# Fitting a nanobody to a Streptomyces barstar family protein

The surface covered by this nanobody was largely hydrophobic, formed by the N-terminal helix, the neighboring strands and a second helix of the target, a barstar family protein from Streptomyces.

Target sequence: MAALVESARASSVPLHVLDLSGVTDKSAFLTACARALDFPSWFGHNWDALADSLSDLAPGTVVVVSGWRAYAEARPGEWETAREILAEAVPLTALLTLE

Starting nanobody: QVQLVESGGGSVQAGGSLRLSCAASGYTSNIFLMGWFRQAPGKEREGVAALFVSSGATYYADSVKGRFTVSLDNAKNTVYLQMNSLKPEDTALYYCAALRVTEEGGLNYLSSDYWGQGTQVTVSA

Computed backbone of the complex, before any changes:
């Protein structure tokens, strides 16, 4: 799994890894998104700002989301909101790892 | 299971062309990404070209841009790599790879990746 993803990145595929290891709340999640996807410094760190920032990504952008289970278990309501935003982001394809 | 079978490798002189094919068979639903990778002796495997199946978007390594074209015949589950203006540094074992996803609740989950056995491309000066 990781080898194919890394090889795709080497081919200039617009692919980012959002590693949520150690992320268990909304603030940590939004910070991880901003870092992994290079959001600008004025990013508002709220759900609406996340949705807006995702809509601005280059068409065909892929985000591989790993380590999300800890967040999903710690804050299931917040995770549900995050999932919905990721699923509805128009220019983005989110791929969740099963690990 | 998905099986990937590459064909079209061979030997050509510099400046020549080859077309590689990769036919996918078996349980091919939800293939998300198909691509070509290569490994020369003593070097790390590197991505050459990739195609996202649903969008049709294509991407290339800088070293092959303008010379190689990846394409998909979705009805046949076959991806092609047209290689033009070949150079000796293109000599490598070329692999086809595919990434499958499972869709649940509107999201795609990474399921499995598959690799062919490779087809040799040799470009002589």
């Amino acid at each position: 799994m990781a080898a194919l993803v890394e090889s795709a990145r080497a081919s200039s595929v617009p692919l980012h890894v959002l590693d949520l290891s150690g992320v268990t709340d909304k603030s940590a999640f939004l910070t991880a998104c901003a870092r992994a996807l290079d959001f600008p410094s004025w990013f508002g760190h709220n759900w609406d700002a996340l949705a807006d920032s995702l809509s601005d990504l280059a068409p065909g952008t892929v985000v591989v989301v790993s380590g999300w289970r800890a967040y999903a278990e710690a804050r299931p309501g917040e995770w549900e909101t995050a999932r919905e935003i990721l699923a509805e982001a128009v220019p983005l394809t989110a791929l969740l790892t099963l690990e | 299971q998905v099986q990937l079978v590459e064909s079209g490798g061979g030997s050509v002189q510099a400046g020549g062309s080859l077309r590689l094919s990769c036919a996918a068979s078996g349980y091919t639903s939800n293939i998300f990404l198909m691509g070509w990778f290569r490994q020369a002796p003593g070097k790390e495997r590197e991505g050459v070209a990739a195609l996202f199946v649903s969008s049709g978007a294509t991407y290339y390594a800088d070293s092959v841009k303008g010379r190689f074209t990846v394409s998909l015949d979705n009805a046949k589950n076959t991806v092609y790599l047209q290689m033009n203006s070949l150079k000796p540094e293109d000599t490598a074992l070329y692999y086809c790879a595919a990434l499958r996803v499972t869709e649940e609740g509107g999201l795609n989950y990474l399921s499995s990746d598959y690799w062919g056995q490779g087809t040799q491309v040799t470009v002589s000066a």

Numbering is sequential along each chain, rather than by an antibody scheme. At the start, the nanobody's framework residues F37 and W115 lay against target L4, while CDR2 covered target V13, P14 and V62. CDR3 reached from the target's N-terminus to its last strand, where binder N108 and L110 made backbone hydrogen bonds with target L96.

All structures, and all verdicts on binding, came from computation rather than experiment. Each design was made from the running best and compared with it, and every mutation was in the nanobody.

## 1. S54->T and D113->E

Predicted affinity rose with this pair. In CDR3, D113 had hydrogen-bonded to the backbone of target M1 and touched L4. The longer glutamate bonded to the backbone of A3 and L4 and rested against A2 and A3, plausibly capping the helix, whose exposed amides suit a carboxylate. CDR2 position 54 had no stable contact either way. The mutations were not separated, and both were carried forward.

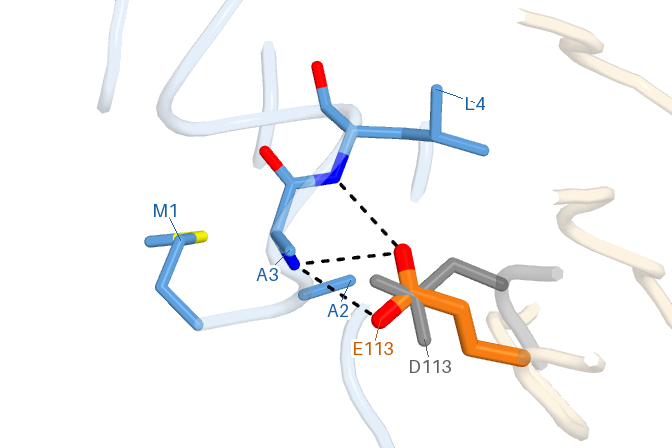
D113->E beside target M1, A2, A3 and L4, with the old side chain gray, the new one orange and target residues blue. Throughout, dashed lines are the polar contacts of just the one model drawn; the text follows the consensus of the predictions, so the two can differ.

## 2. S111->G

This mutation was expected to enhance affinity, and it joined the running best. The CDR3 serine had only grazed target L98, and glycine made no lasting contact. The contacts did not explain the gain, though glycine may have eased the loop's backbone geometry.

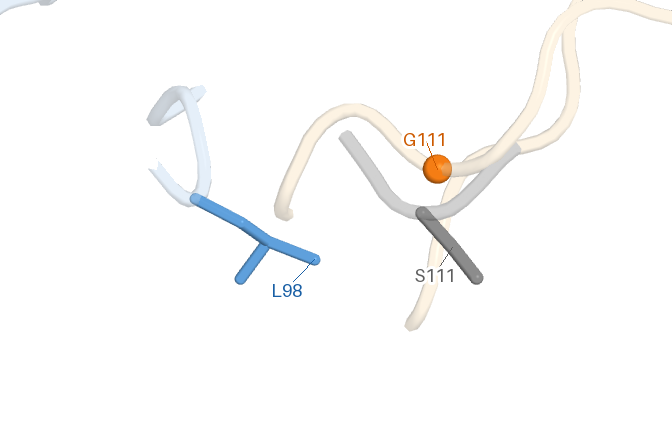
S111->G near target L98.

## 3. S112->P

Predicted binding was essentially unchanged. Neither side chain engaged the target from this CDR3 position. Elsewhere, binder Y59 gained a hydrogen bond to the backbone of target L4, and binder V101 and L110 met target L95 and V64, respectively, without net benefit. Proline was not kept.

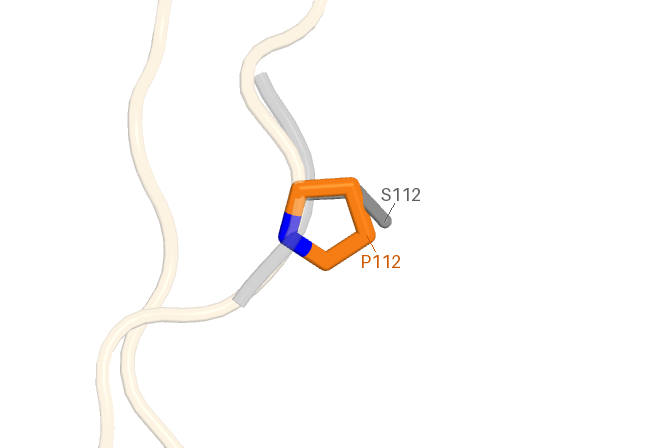
S112->P, with no target residue close enough to draw.

## 4. F32->Y, G106->M and L107->K

Together these were predicted to diminish binding sharply, and the complex could not be modelled reliably. F32 in CDR1 had contacted target T93 and L95. In CDR3, G106 had brushed target A87, and L107 had nestled among R83, L86, A87 and L96. Lysine would bring charge into that mostly nonpolar patch, beside an arginine, but the other mutations could also have been responsible.

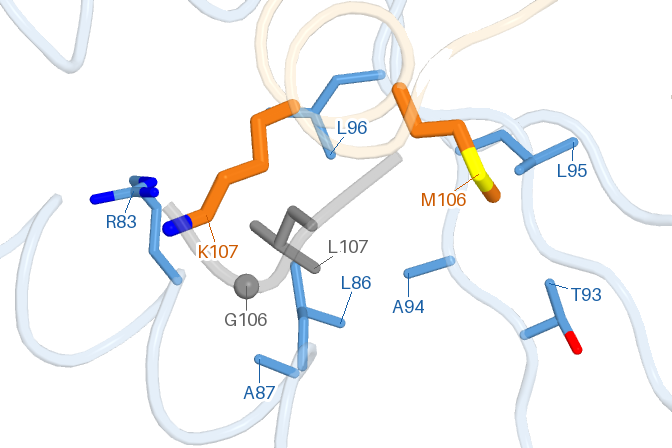
L107->K and G106->M laid onto the earlier pose, near target R83, L86, A87 and L96.

## 5. L110->R

Predicted affinity fell steeply. Arginine preserved this CDR3 position's backbone bond with target L96 and its contact with T97, but exchanged L95 for M1. Binder L99 and E113 lost target A2, and binder Y109 lost L98. A long, charged side chain apparently suited this hydrophobic strand poorly.

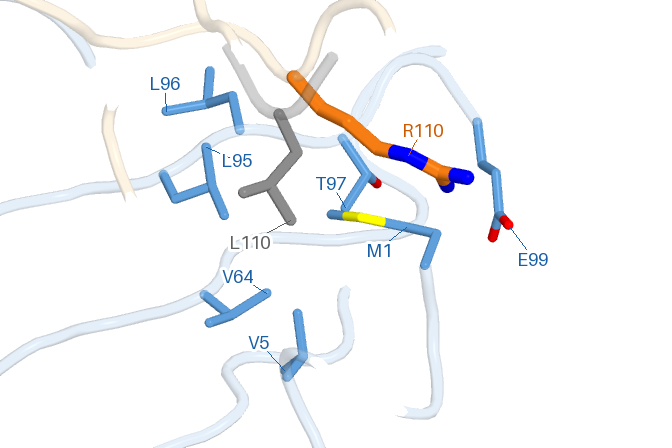
L110->R among target M1, L95, L96 and T97.

## 6. L99->H and G106->F

Predicted binding was greatly reduced by these CDR3 mutations, and no dependable pose emerged. L99 had rested against target A2, and G106 had been at the edge of A87. A polar ring replacing leucine, or bulk replacing glycine, could each have disturbed the loop.

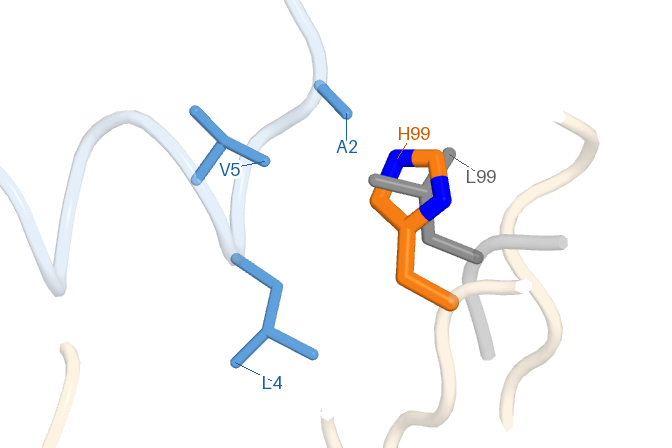
L99->H near target A2, L4 and V5.

## 7. V53->T, E103->D and E113->D

This combination was expected to reduce affinity substantially. Position 53 in CDR2 and position 103 in CDR3 had no persistent target contacts before or after. D113 still bonded to the backbone of target A3 but no longer to L4, and binder L99 lost target A2. Weaker helix capping was a plausible contributor, although the other mutations might have altered loop shape.

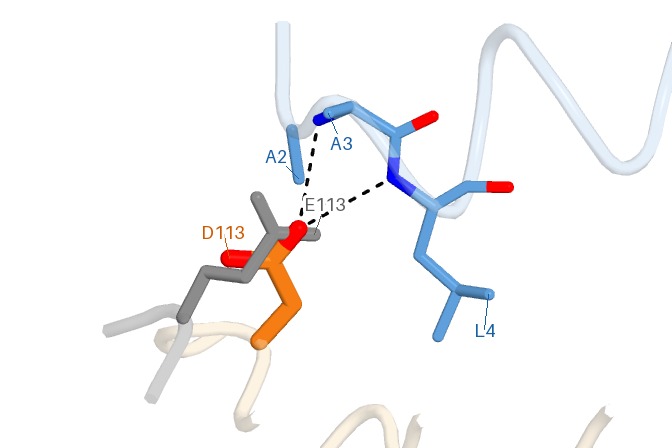
E113->D beside target A2, A3 and L4.

## 8. F32->L and E113->D

Predicted affinity dropped. The smaller L32 retained target L95 but lost T93. D113 again lacked the bond to target L4, and binder L99 again lost A2, while binder Y59 gained a bond to the backbone of target G60. The recurrence supported glutamate at 113, without isolating its effect.

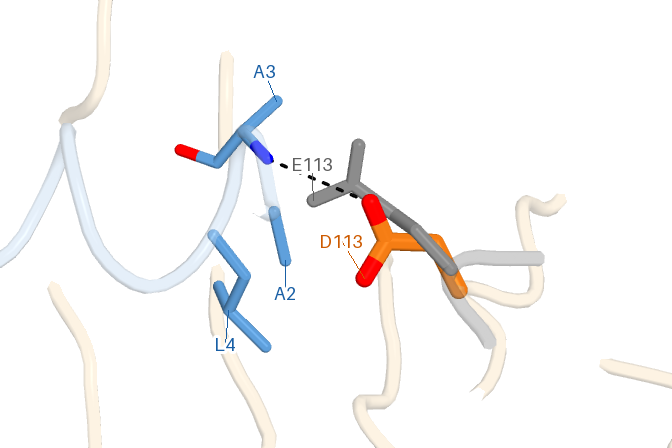
E113->D with target A2, A3 and L4.

## 9. A98->Y

Tyrosine here was predicted to diminish binding. Both old and new CDR3 residues only skimmed target L4, so the ring added bulk without adding interface. The contacts offered no clear reason for the decline.

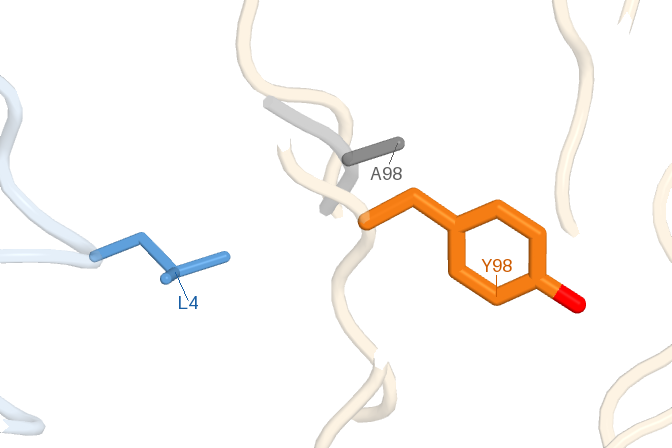
A98->Y near target L4.

## 10. F52->L, Y59->T and T102->I

Predicted binding was greatly improved. In CDR2, F52 had lain against target A8, whereas leucine contacted P14 and V62. Y59 had scarcely reached target S11, but threonine hydrogen-bonded to it and fitted against both S11 and V13. I102 in CDR3 added only a glancing contact with target L98.

Binder L33 now met target A8, and binder T54 settled against G60 and bonded to its backbone. Removing two aromatic rings probably let CDR2 sit closer, outweighing the contacts lost by binder L107 (target A87 and L96) and Y109 (target W68). All three mutations entered the running best.

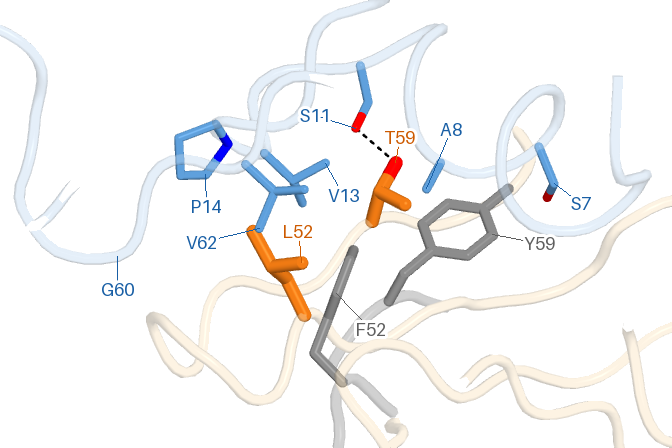
Y59->T and F52->L with target A8, S11, V13, P14 and V62.

## 11. T54->Y and E113->I

The pair was expected to reduce affinity severely, and the pose shifted. Y54 bonded to target T93, abandoning threonine's contacts with G60 and V62. I113 touched target L4 but could not hydrogen-bond through its side chain to the helix. Binder L33 and L52 also lost contacts, and restoring those of L107 with target A87 and Y109 with W68 did not compensate.

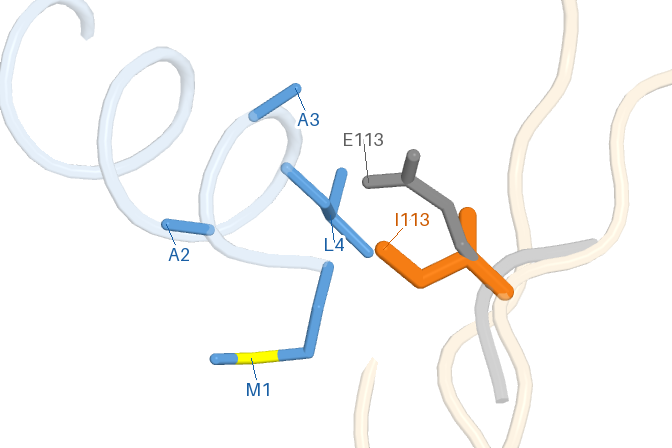
E113->I beside target M1, A2, A3 and L4.

## 12. T59->Y

Predicted affinity fell heavily on this reversion. Tyrosine leaned on target A8, giving up the S11 hydrogen bond and the V13 contact. Binder L33 lost target A8, and binder T54 lost its packing against G60 and V62. As a lone mutation, this showed that threonine mattered in this background, probably through both its hydroxyl and its small size.

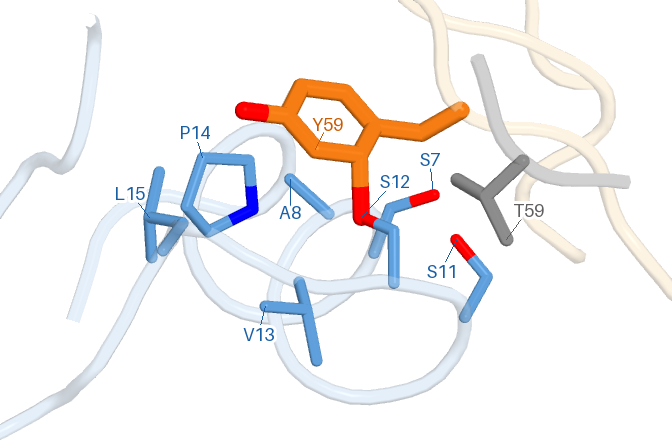
T59->Y near target A8, S11 and V13.

## 13. L52->Y and T59->R

These were predicted to diminish binding greatly, with a change of pose. Y52 kept target V62 but lost P14, while R59 left S11 and V13 for P14. Binder T54 lost its bond to target G60, though binder G47 gained one to S11. Larger side chains again seemed to unseat CDR2.

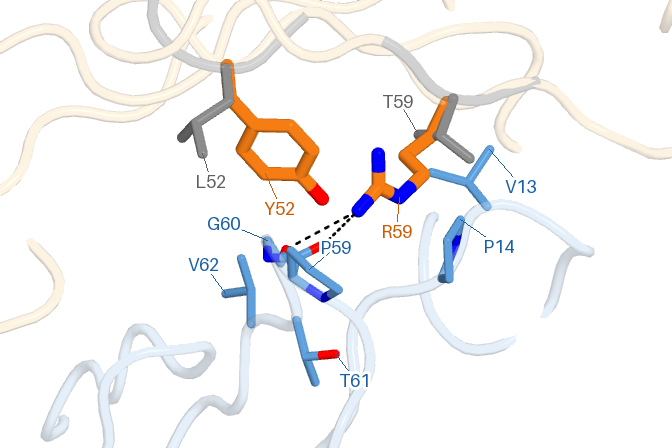
T59->R and L52->Y near target V13, P14, G60 and V62, with the old binder laid onto the new pose.

## 14. S55->N and V101->I

Predicted binding stayed about level. N55 in CDR2 preserved serine's contact with target G60 and added a hydrogen bond to the backbone of P59, while binder T54 lost V62. I101 in CDR3 met target L95, as valine had. The extra bond brought no net gain, and neither mutation was retained.

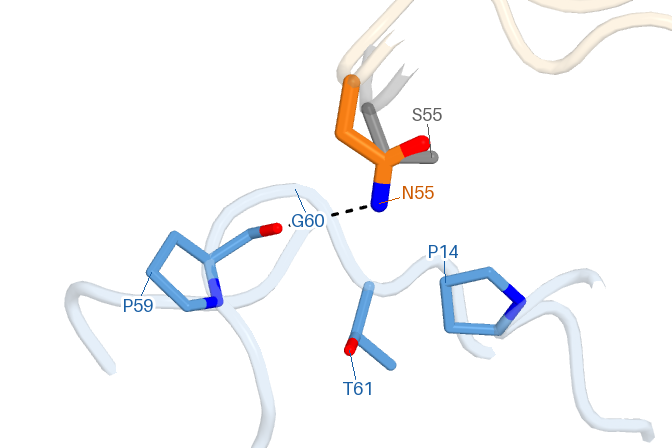
S55->N beside target P59 and G60.

## 15. L99->E and E113->Y

Predicted binding was drastically reduced, leaving no trustworthy model of the complex. L99 had covered target A2 and L4, a poor setting for a charge, and tyrosine removed the carboxylate that had capped the helix. Either change could have undermined the hold on the target's N-terminus.

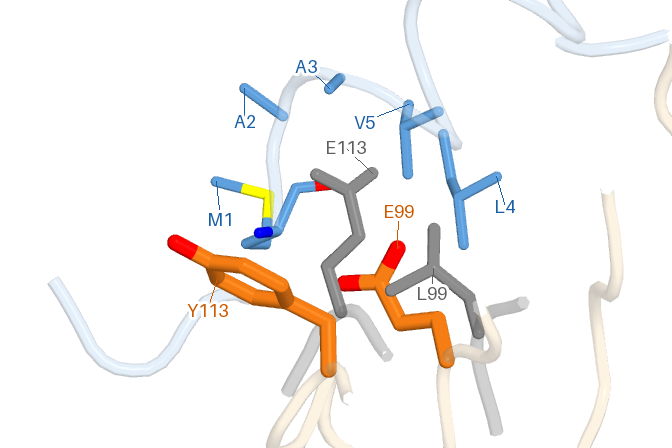
E113->Y and L99->E near target A2, A3 and L4.

## 16. L110->F

Predicted affinity declined sharply. Phenylalanine kept leucine's L95 contact and backbone bond to target L96, and also reached V5, V64 and T97. Binder T59 gained bonds to the backbone of target A10 and S11. However, binder L33 lost target A8, L52 lost P14, and T54 lost its G60 bond. The ring may have wedged the partners out of their best fit, despite its own wider contacts.

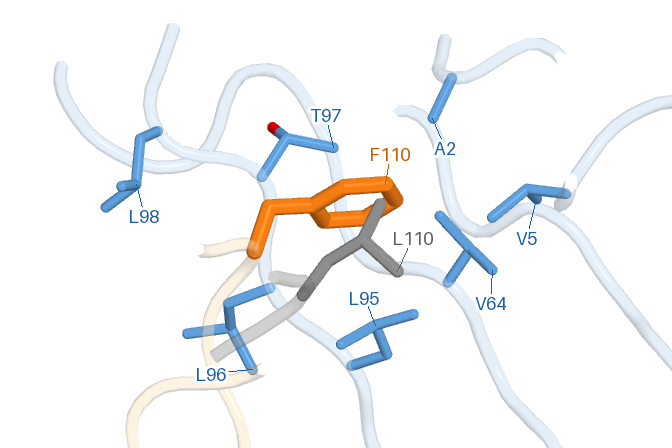
L110->F among target V5, V64, L95, L96 and T97.

## 17. L33->I

This CDR1 mutation was expected to reduce affinity markedly. Isoleucine kept target L4 and V5 but missed A8. Binder L52 lost target P14 and V62, and T54 lost its G60 bond, although binder N108 and L110 gained packing. Branching nearer the backbone apparently fitted the helix less well and displaced CDR2.

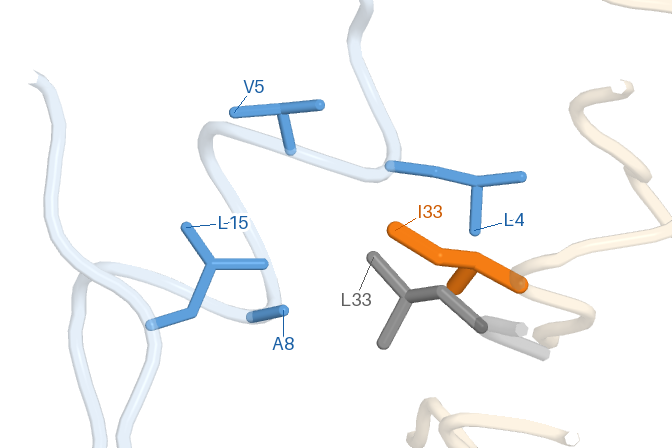
L33->I with target L4, V5 and A8.

## 18. T58->E

Predicted affinity was effectively unchanged. Threonine in CDR2 had just brushed target V13, and glutamate brushed S12 and V13. This peripheral position seemed to tolerate charge, but the mutation was not kept.

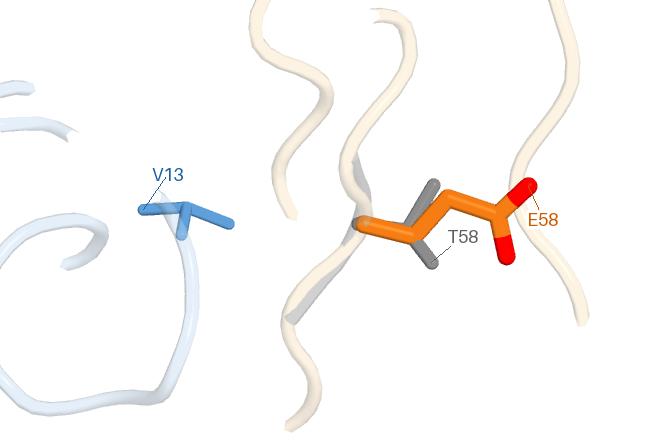
T58->E near target V13.

## What the predictions favor

Design 10 was the best overall, carrying F52->L, S54->T, Y59->T, T102->I, S111->G and D113->E. Its interface was confidently modelled, and its predicted affinity was far above that of the starting nanobody.

Final nanobody: QVQLVESGGGSVQAGGSLRLSCAASGYTSNIFLMGWFRQAPGKEREGVAALLVTSGATTYADSVKGRFTVSLDNAKNTVYLQMNSLKPEDTALYYCAALRVIEEGGLNYLGSEYWGQGTQVTVSA

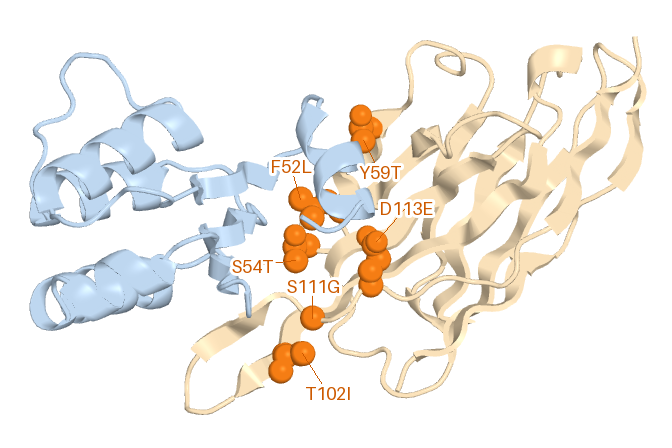
The final complex, with the target pale blue, the binder pale orange and side chains differing from the start as orange spheres.

Along the target's N-terminal helix, the predictions favored hydrophobic cover from binder L33, F37, A97, L99 and W115, with leucine preferred to isoleucine at 33. They also favored glutamate at 113, bonding to the backbone of target A3 and L4, although that position was never changed alone.

In CDR2, they favored compact side chains: leucine at 52 against target P14 and V62, threonine at 54 by G60, and, most clearly, threonine at 59 by S11 and V13. On the last strand, binder N108 and L110 paired with the backbone of target L96, while F32, V101 and L110 covered L95. Leucine at 110 outperformed both arginine and phenylalanine, and glycine was preferred to serine at 111.

The predictions argued against bulk at binder positions 59, 98 and 110 and, less directly, at 52, 54 and 106. Designs with polar or charged replacements for L99 or L107 also fared badly. Above all, this target favored side chains sized to let the helix, the CDR2 patch and the last strand be engaged together.